# Designing a nanobody against barrier-to-autointegration factor 1

A protein surface that mixes oily and polar groups sets a binder two tasks at once. Covering the oily parts pushes water away, but any polar group covered along with them loses its hydrogen bonds to that water. This site on barrier-to-autointegration factor 1, from Rhabditida, posed that problem with a leucine-rich helix bordered by loops and an acidic helical stretch.

The target sequence was: MSTSVKHREFIGEPMGDKEVTAIAGIGETYGKKLAEKGYDKAYVLLGQFLLLKKDQEIFIDWLKEEVGVSAQHGKNAAACLHEWTEQYM

The starting binder, a nanobody (VHH), was: QVQLVETGGGLVQAGGSLRLSCAASGSTDDIHLMGWFRQAPGKEREFVATIFIINGSTYYADSVKGRFTISRDNGKNMVYLQMHSLKPEDTAIYYCAAVVFFLGESVEIYLYWGQGTQVTVSS

Predicted complex (target, then binder):
């Protein structure tokens, strides 16, 4: 499965204090909605992912139900966060 | 360090109600997310509900929507799971979990679990 430049850039370094929009699949529209719910930093969204990590499908459904993120964009975000955790955790 | 202690489990008849409590102690000001999970005999632990501590935003597993309510106190030290219309399928050990962020030179993320409290729903 191919990955985007955004995906590769995100997983290529520690996330630090990056905005939530740095995560693959999360653009300005979805990022604004997430920020309105308090998920404005990439690390906050990672915390939600870790809490739900046992079932990535639940994370994807959460993004869809709470923010309206499409299934494909949700899969991209989950894969991006998963890969990051394998390299830095 | 964060410690989580669940209380409120017990035996209840189908259709009944039960309220679980999760008390957080230690470095609780850094808790951003809390949630409830459950594990039935012979099954993997499954998600039940989460709450984002700062703004109170909640999310539920489909199997409990409309029946369970997660909530918190204003001090961020107590999180509750109010359970109504309980079914035998809800029988499980219920675990509280918390996500803590430490912001320093790099972001550190910790996931803490309680010891669990047994809920048994009889028919």
């Amino acid at each position: 499965m191919s990955t985007s430049v955004k995906h590769r850039e995100f997983i290529g370094e520690p996330m630090g204090d990056k905005e939530v929009t740095a995560i693959a699949g999360i653009g300005e529209t979805y990022g604004k909605k997430l920020a309105e719910k308090g998920y404005d930093k990439a690390y906050v969204l990672l915390g939600q992912f870790l809490l739900l990590k046992k079932d990535q499908e639940i994370f994807i459904d959460w993004l869809k139900e709470e923010v309206g993120v499409s299934a494909q964009h949700g899969k991209n975000a989950a894969a991006c966060l998963h890969e990051w955790t394998e390299q830095y955790m | 360090q964060v410690q989580l202690v669940e209380t409120g489990g017990g035996l209840v008849q189908a259709g009944g109600s039960l309220r679980l409590s999760c008390a957080a102690s230690g470095s609780t000001d850094d808790i951003h997310l809390m949630g409830w999970f459950r594990q039935a005999p012979g099954k993997e632990r499954e998600f039940v509900a989460t709450i984002f501590i700062i703004n109170g935003s909640t999310y539920y597993a489909d199997s409990v929507k409309g029946r369970f309510t997660i909530s918190r106190d204003n001090g961020k030290n107590m999180v509750y799971l109010q359970m109504h219309s309980l079914k035998p399928e809800d029988t499980a050990i219920y675990y509280c979990a918390a996500v803590v962020f430490f912001l320093g030179e790099s972001v550190e993320i910790y996931l803490y679990w309680g010891q669990g409290t047994q809920v048994t729903v009889s028919s």

Every structure and binding outcome here was computed, and none was measured in an experiment. A script chose the swaps, making each mutant from the best design so far, called the baseline. Residues are numbered sequentially along each chain rather than by an antibody scheme, and CDR1, CDR2 and CDR3 are the nanobody's variable loops. The starting design could not be placed on the target with confidence.

Mutant 1. Y59->N/V99->N, in CDR2 and CDR3 respectively, was predicted to diminish binding. An aromatic ring and a small branched hydrocarbon both became polar amides. Losing nonpolar surface may have hurt, but neither design had a reliable pose, and the effects of the two swaps could not be separated. The starting design remained the baseline.

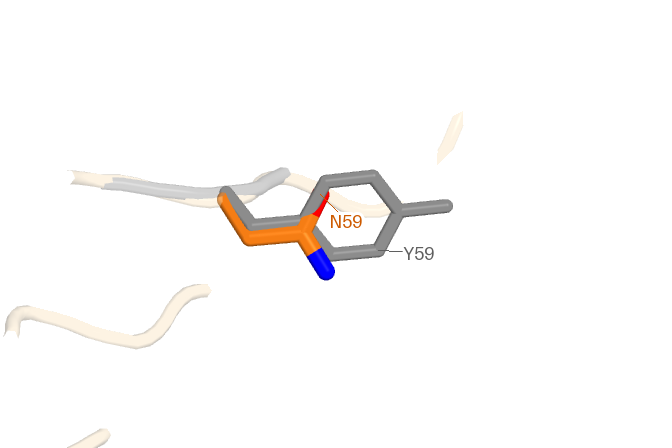
Y59->N is shown with the old binder laid onto the new pose, the old side chain gray and the new one orange; target residues, blue in close-ups, are too distant to be drawn here. Each close-up shows one of several predicted models, with close polar atoms joined by dashes; only those that persist from model to model count as bonds in the text.

Mutant 2. I109->V, in CDR3, left predicted binding about the same. Valine is one carbon smaller than isoleucine and keeps its branch next to the backbone. With no settled pose before or after, this said little about what the position needed, and the swap was not kept.

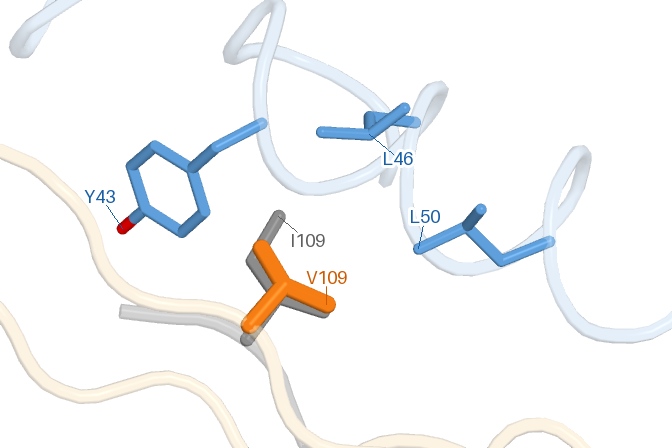
I109->V is shown with target residues Y43, L46 and L50.

Mutant 3. L33->R, in CDR1, gave a poorer predicted binder and was dropped. A compact oily side chain became a long, positively charged one, which is costly to bury without a partner. There were no trustworthy contacts to show whether that was the cause.

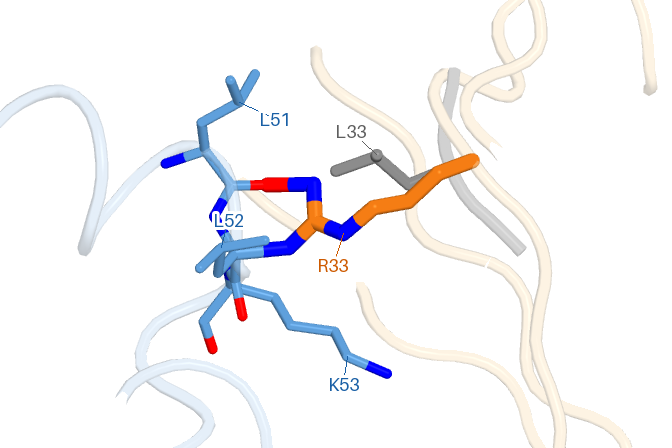
L33->R appears near target L51, L52 and K53, with the old binder laid onto the new pose.

Mutant 4. With V99->F in CDR3, the nanobody was predicted to bind more weakly. Phenylalanine kept the position nonpolar while adding a large, rigid ring. The ring may have been a poor fit, though the uncertain placement of both designs left that a guess. The baseline stayed as it was.

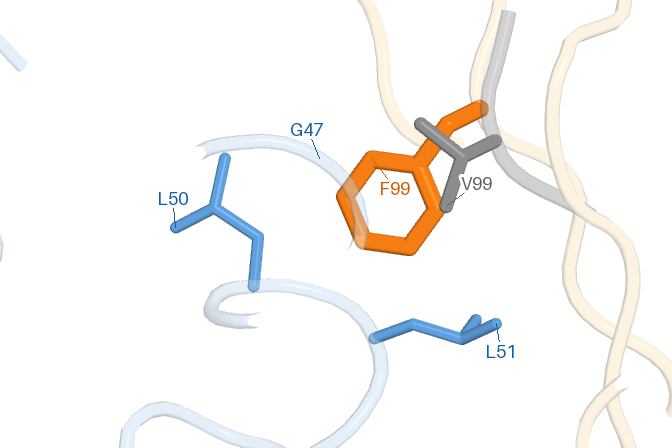
V99->F is drawn beside target G47, L50 and L51.

Mutant 5. F101->L, also in CDR3, was predicted to diminish binding. This swap went from an aromatic ring to a smaller aliphatic side chain. Again neither design had a dependable pose, so contacts could not explain the result, and the swap was discarded.

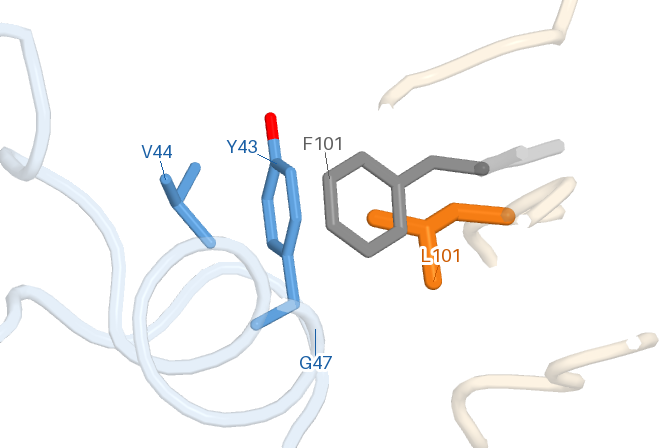
F101->L is shown with target Y43, V44 and G47.

Mutant 6. V99->I/V107->I, both in CDR3, was predicted to boost binding greatly. Each swap added just one carbon, yet the nanobody now took up a well-defined position. Its I99 lay against G47, L50 and L51 on the target's leucine-rich helix, while its I107 met target Y43 and the loop residues G16 and D17. Glycine has no side chain and can leave a hollow among larger neighbors, so the longer isoleucines may have reached surface that valine could not. Neither swap could be credited alone, and both entered the new baseline.

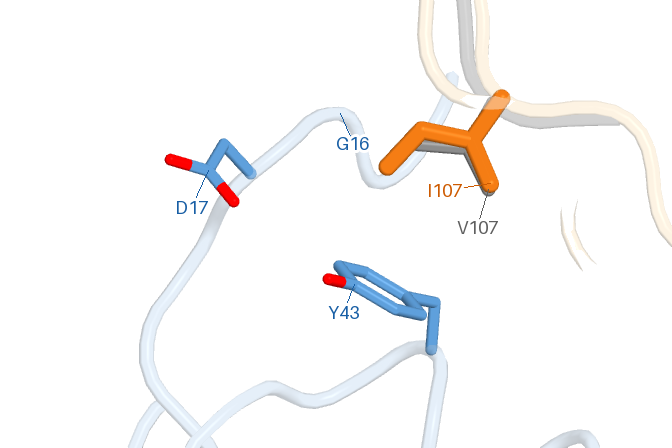
V107->I is shown with target G16, D17 and Y43.

Mutant 7. I109->L, in CDR3, made a far poorer predicted binder. The binder's I109 had rested on target L46 and L50, and with leucine the pose became uncertain again. These side chains are isomers, which pointed to shape as the cause. Branching next to the backbone may matter here, consistent with the neutral result for valine, although that came from a design without a settled pose. I109 stayed.

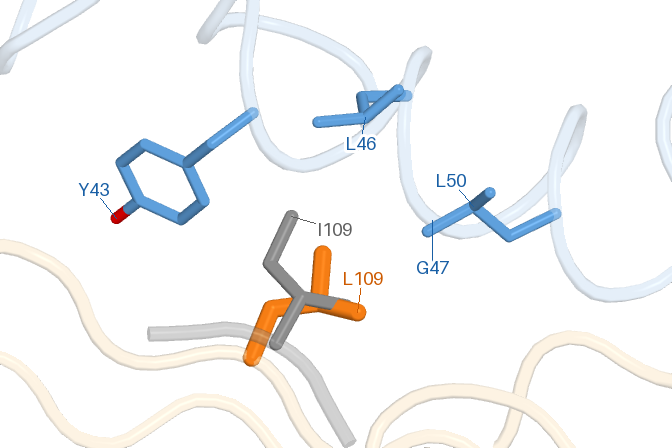
I109->L appears among target Y43, L46, G47 and L50.

Mutant 8. With A97->L, at the base of CDR3, the nanobody was predicted to bind much more weakly. The alanine had only grazed target L51, and enlarging it left the complex without a reliable arrangement. A light contact need not mean spare room: leucine may have crowded the target or the nanobody's own neighboring residues. The swap was dropped.

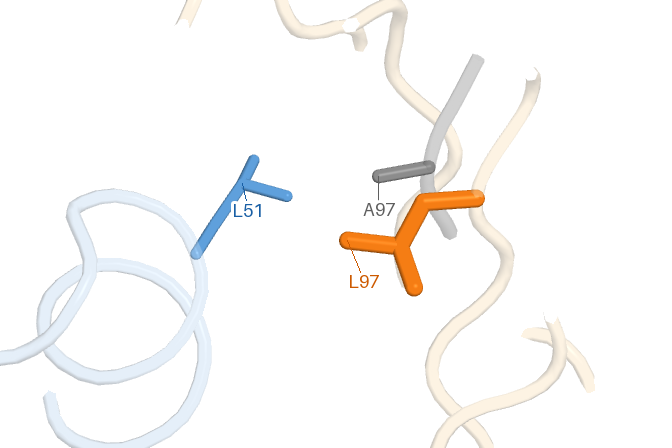
A97->L is drawn next to target L51.

Mutant 9. I99->S, in CDR3, was predicted to diminish binding sharply. Isoleucine had covered target G47, L50 and L51, whereas the serine mutant could not be placed with confidence. A short hydroxyl-bearing side chain probably offered too little to this oily patch. The result supported an important role for the binder's I99, which was retained.

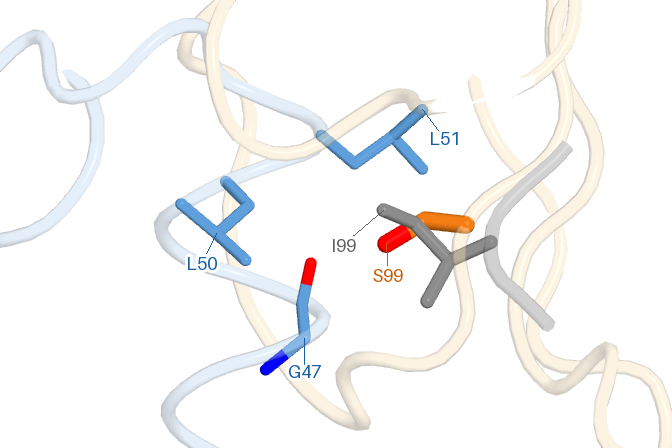
I99->S is shown with target G47, L50 and L51, with the mutant laid onto the earlier design's pose.

Mutant 10. G35->W, in CDR1, produced a much poorer predicted binder and was not kept. The glycine had been in marginal contact with target L51, and no clear pose survived the change from the smallest residue to the largest. The likeliest reading was that an indole ring did not fit there.

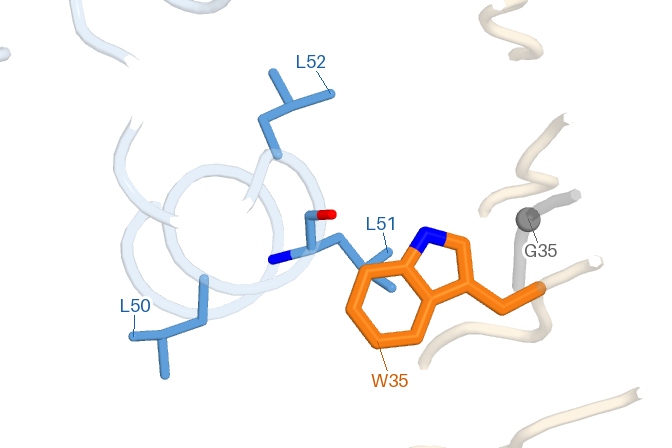
G35->W appears beside target L50, L51 and L52.

Mutant 11. With F52->N, in CDR2, the nanobody was predicted to bind more tightly. Phenylalanine had leaned on target G38, Y39 and V44. Asparagine stayed against Y39 and made a hydrogen bond to the backbone of G38. Elsewhere, binder H32 gained contact with target V44, binder T50 hydrogen-bonded to target Q48, and binder S57 bonded to the backbone of target K37. A small amide seemed to suit this edge of the site, where backbone groups were available, and removing the ring may have let nearby residues settle closer. This became the baseline.

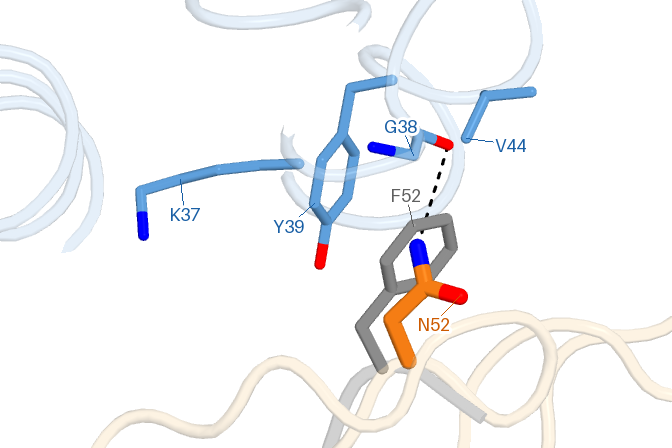
F52->N is shown with target K37, G38, Y39 and V44.

Mutant 12. F101->I, in CDR3, was predicted to boost binding. The ring had touched target Y43, V44 and G47, while isoleucine kept only Y43. In CDR2, binder N55 gained a hydrogen bond to the backbone of target E36, binder Y59 gained one to target E65, and binder S57 settled against target K37. In exchange, binder H32 left target V44, and hydrogen bonds were lost from binder T50 to target Q48 and from the backbone of binder R45 to target K53. Local contacts did not explain the gain, which may have come from a shift of the whole interface. Leucine had fared differently here, but it has a different shape and was tried in a different baseline. I101 was carried forward.

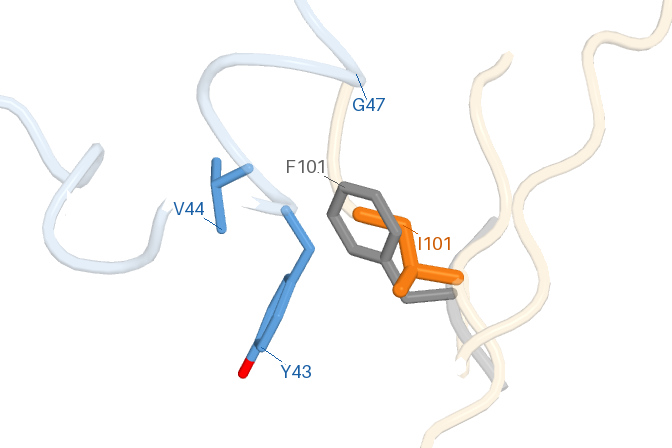
F101->I is drawn with target Y43, V44 and G47.

Mutant 13. G35->P, in CDR1, was predicted to diminish binding severely. Glycine had again just brushed target L51, and the mutant had no dependable pose. Proline is far smaller than tryptophan, but it restricts the backbone and removes a backbone hydrogen-bond donor. Together, the two results suggested that this position tolerated neither bulk nor backbone strain, and glycine remained.

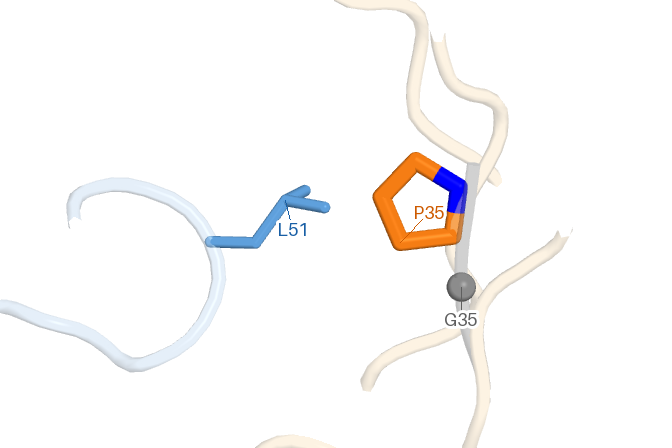
G35->P is shown next to target L51.

Mutant 14. S57->T/I99->N, in CDR2 and CDR3, gave a far poorer predicted binder. Serine had lain against target K37 and bonded to its backbone, while threonine only skimmed target K37, Y39 and E66. The binder's N99 touched target G47 and bonded to its backbone, but no longer covered L50 or L51. Hydrogen bonds from binder N52, N55 and Y59 to target G38, E36 and E65, respectively, also disappeared. The new polar contact evidently did not offset these losses, though either swap could have been responsible. Both were discarded.

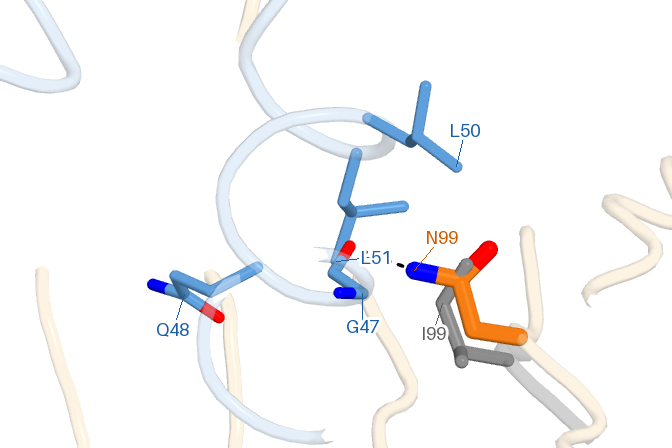
I99->N appears with target G47, Q48, L50 and L51.

Mutant 15. With T28->V/L33->Y, both in CDR1, the nanobody was a better predicted binder. Position 28 made no consistent target contact in either form. At position 33, tyrosine kept leucine's contacts with target Y39, G47 and Q48, reached L51, and hydrogen-bonded to the backbone of V44. Binder H32 returned to target V44, and binder T50 regained its bond to target Q48. Binder N52 traded its packing against target Y39 and its bond to G38 for a hydrogen bond to Y39, while binder N55 lost its bond to target E36. A ring with a polar tip was the more plausible source of the gain, although it was not tested alone. Both swaps joined the baseline.

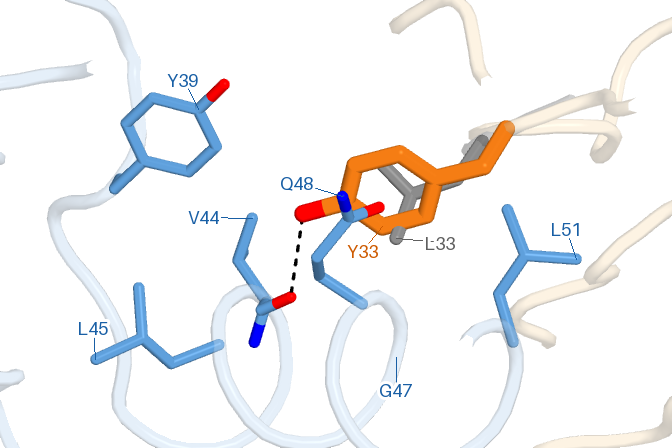
L33->Y is shown among target Y39, V44, L45, G47, Q48 and L51.

Mutant 16. Y33->F/T50->G, in CDR1 and CDR2, was predicted to diminish binding greatly. Phenylalanine contacted target Y39, V44, G47, Q48 and L51, but had no hydroxyl for the V44 backbone. Glycine gave up threonine's hydrogen bond to target Q48 and most of its contact with L51. Binder H32 came away from target V44, and the baseline's hydrogen bonds from binder N55 to target Y39 and from binder S57 to target E66 were lost, although binder Y59 gained contact with target L52. The result suggested that nonpolar contact could not replace the polar links, without showing which swap cost more. Neither was kept.

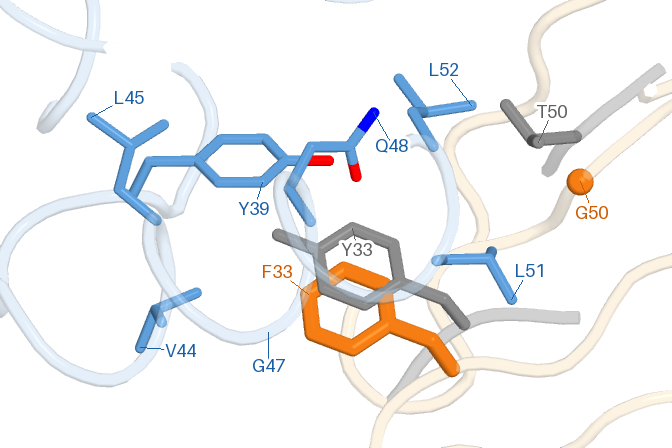
Y33->F/T50->G is drawn with target Y39, V44, L45, G47, Q48, L51 and L52.

Mutant 17. With S57->T alone, in CDR2, the nanobody was predicted to bind far more weakly. Serine had hydrogen-bonded to target E66, whereas threonine bonded to target Y39. Binder N55 lost its own bond to that tyrosine, and binder T50 lost its bond to target Q48. The extra methyl group may have redirected the hydroxyl and upset the surrounding network. This swap could therefore have contributed to the decline in mutant 14 as well. Serine stayed.

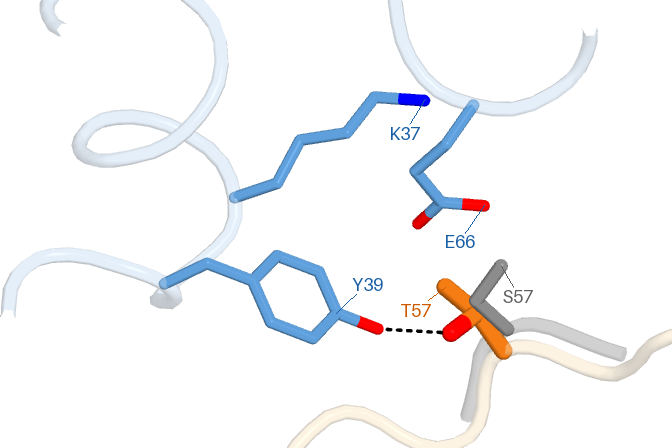
S57->T is shown with target K37, Y39 and E66.

Mutant 18. Y33->Q, in CDR1, made a much poorer predicted binder and was dropped. Glutamine preserved the hydrogen bond to the backbone of target V44 but lost the ring's contacts with Y39, G47, Q48 and L51. Binder N52 gained packing against target Y39, while binder H32, T50 and N55 lost their respective links to target V44, Q48 and Y39. The backbone bond alone was apparently not enough, and tyrosine probably suited this position because it also covered the helix surface.

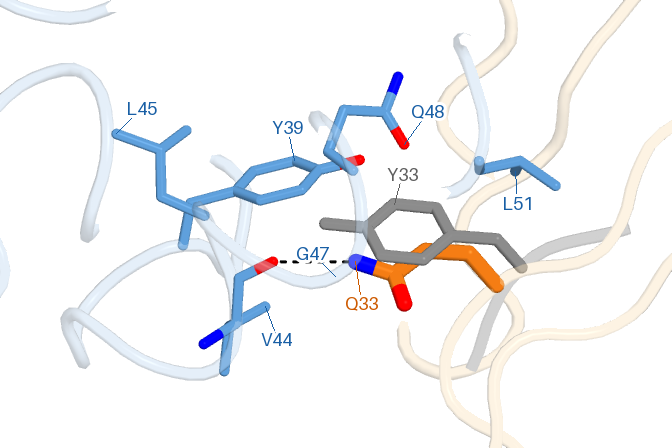
Y33->Q appears among target Y39, V44, L45, G47, Q48 and L51.

The best design overall was mutant 15, which carried T28->V/L33->Y/F52->N/V99->I/F101->I/V107->I relative to the start. It was predicted to bind far more tightly than the starting nanobody, with a confidently modelled interface.

Its sequence was: QVQLVETGGGLVQAGGSLRLSCAASGSVDDIHYMGWFRQAPGKEREFVATINIINGSTYYADSVKGRFTISRDNGKNMVYLQMHSLKPEDTAIYYCAAIVIFLGESIEIYLYWGQGTQVTVSS

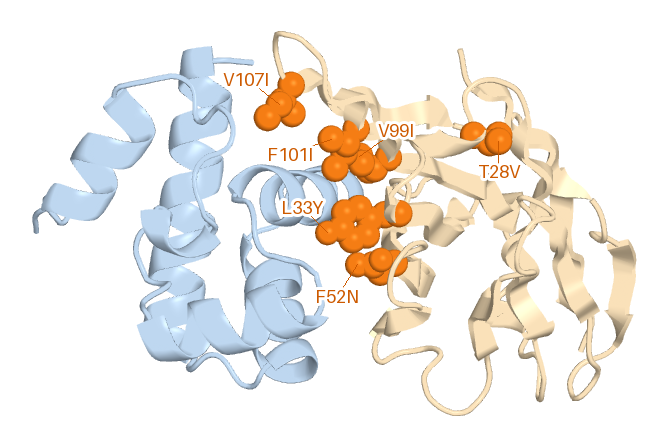
The whole final complex is shown with the target pale blue, the binder pale orange and the side chains that differ from the start as orange spheres.

Against this target, the predictions favored branched, nonpolar CDR3 side chains over the leucine-rich helix. Binder I99 covered target G47, L50 and L51, and binder I109 covered target L46, G47 and L50. Binder I101, L103 and I107 gathered around target Y43. In CDR1, binder H32 met target V44, and the preferred residue at position 33 was tyrosine, with a ring for the helix surface and a hydroxyl for its backbone. The nanobody's framework residues F37, F47 and W113 extended the contact over target L51, L52, K53 and I58, though they were never varied.

Around that patch, the predictions favored small hydrogen-bonding side chains in CDR2: T50 for target Q48, N52 and N55 for target Y39, and S57 for target E66. Binder Y59 lay along the acidic stretch, bonding to target D61 and the backbone of I58, and binder K65 formed a salt bridge with target E65.

The predictions argued against enlarging binder G35 or A97, putting a polar residue or a phenyl ring at position 99, and using a long, flexible polar side chain at position 33. They also called for care with conservative swaps, since I109->L and S57->T each greatly diminished predicted binding.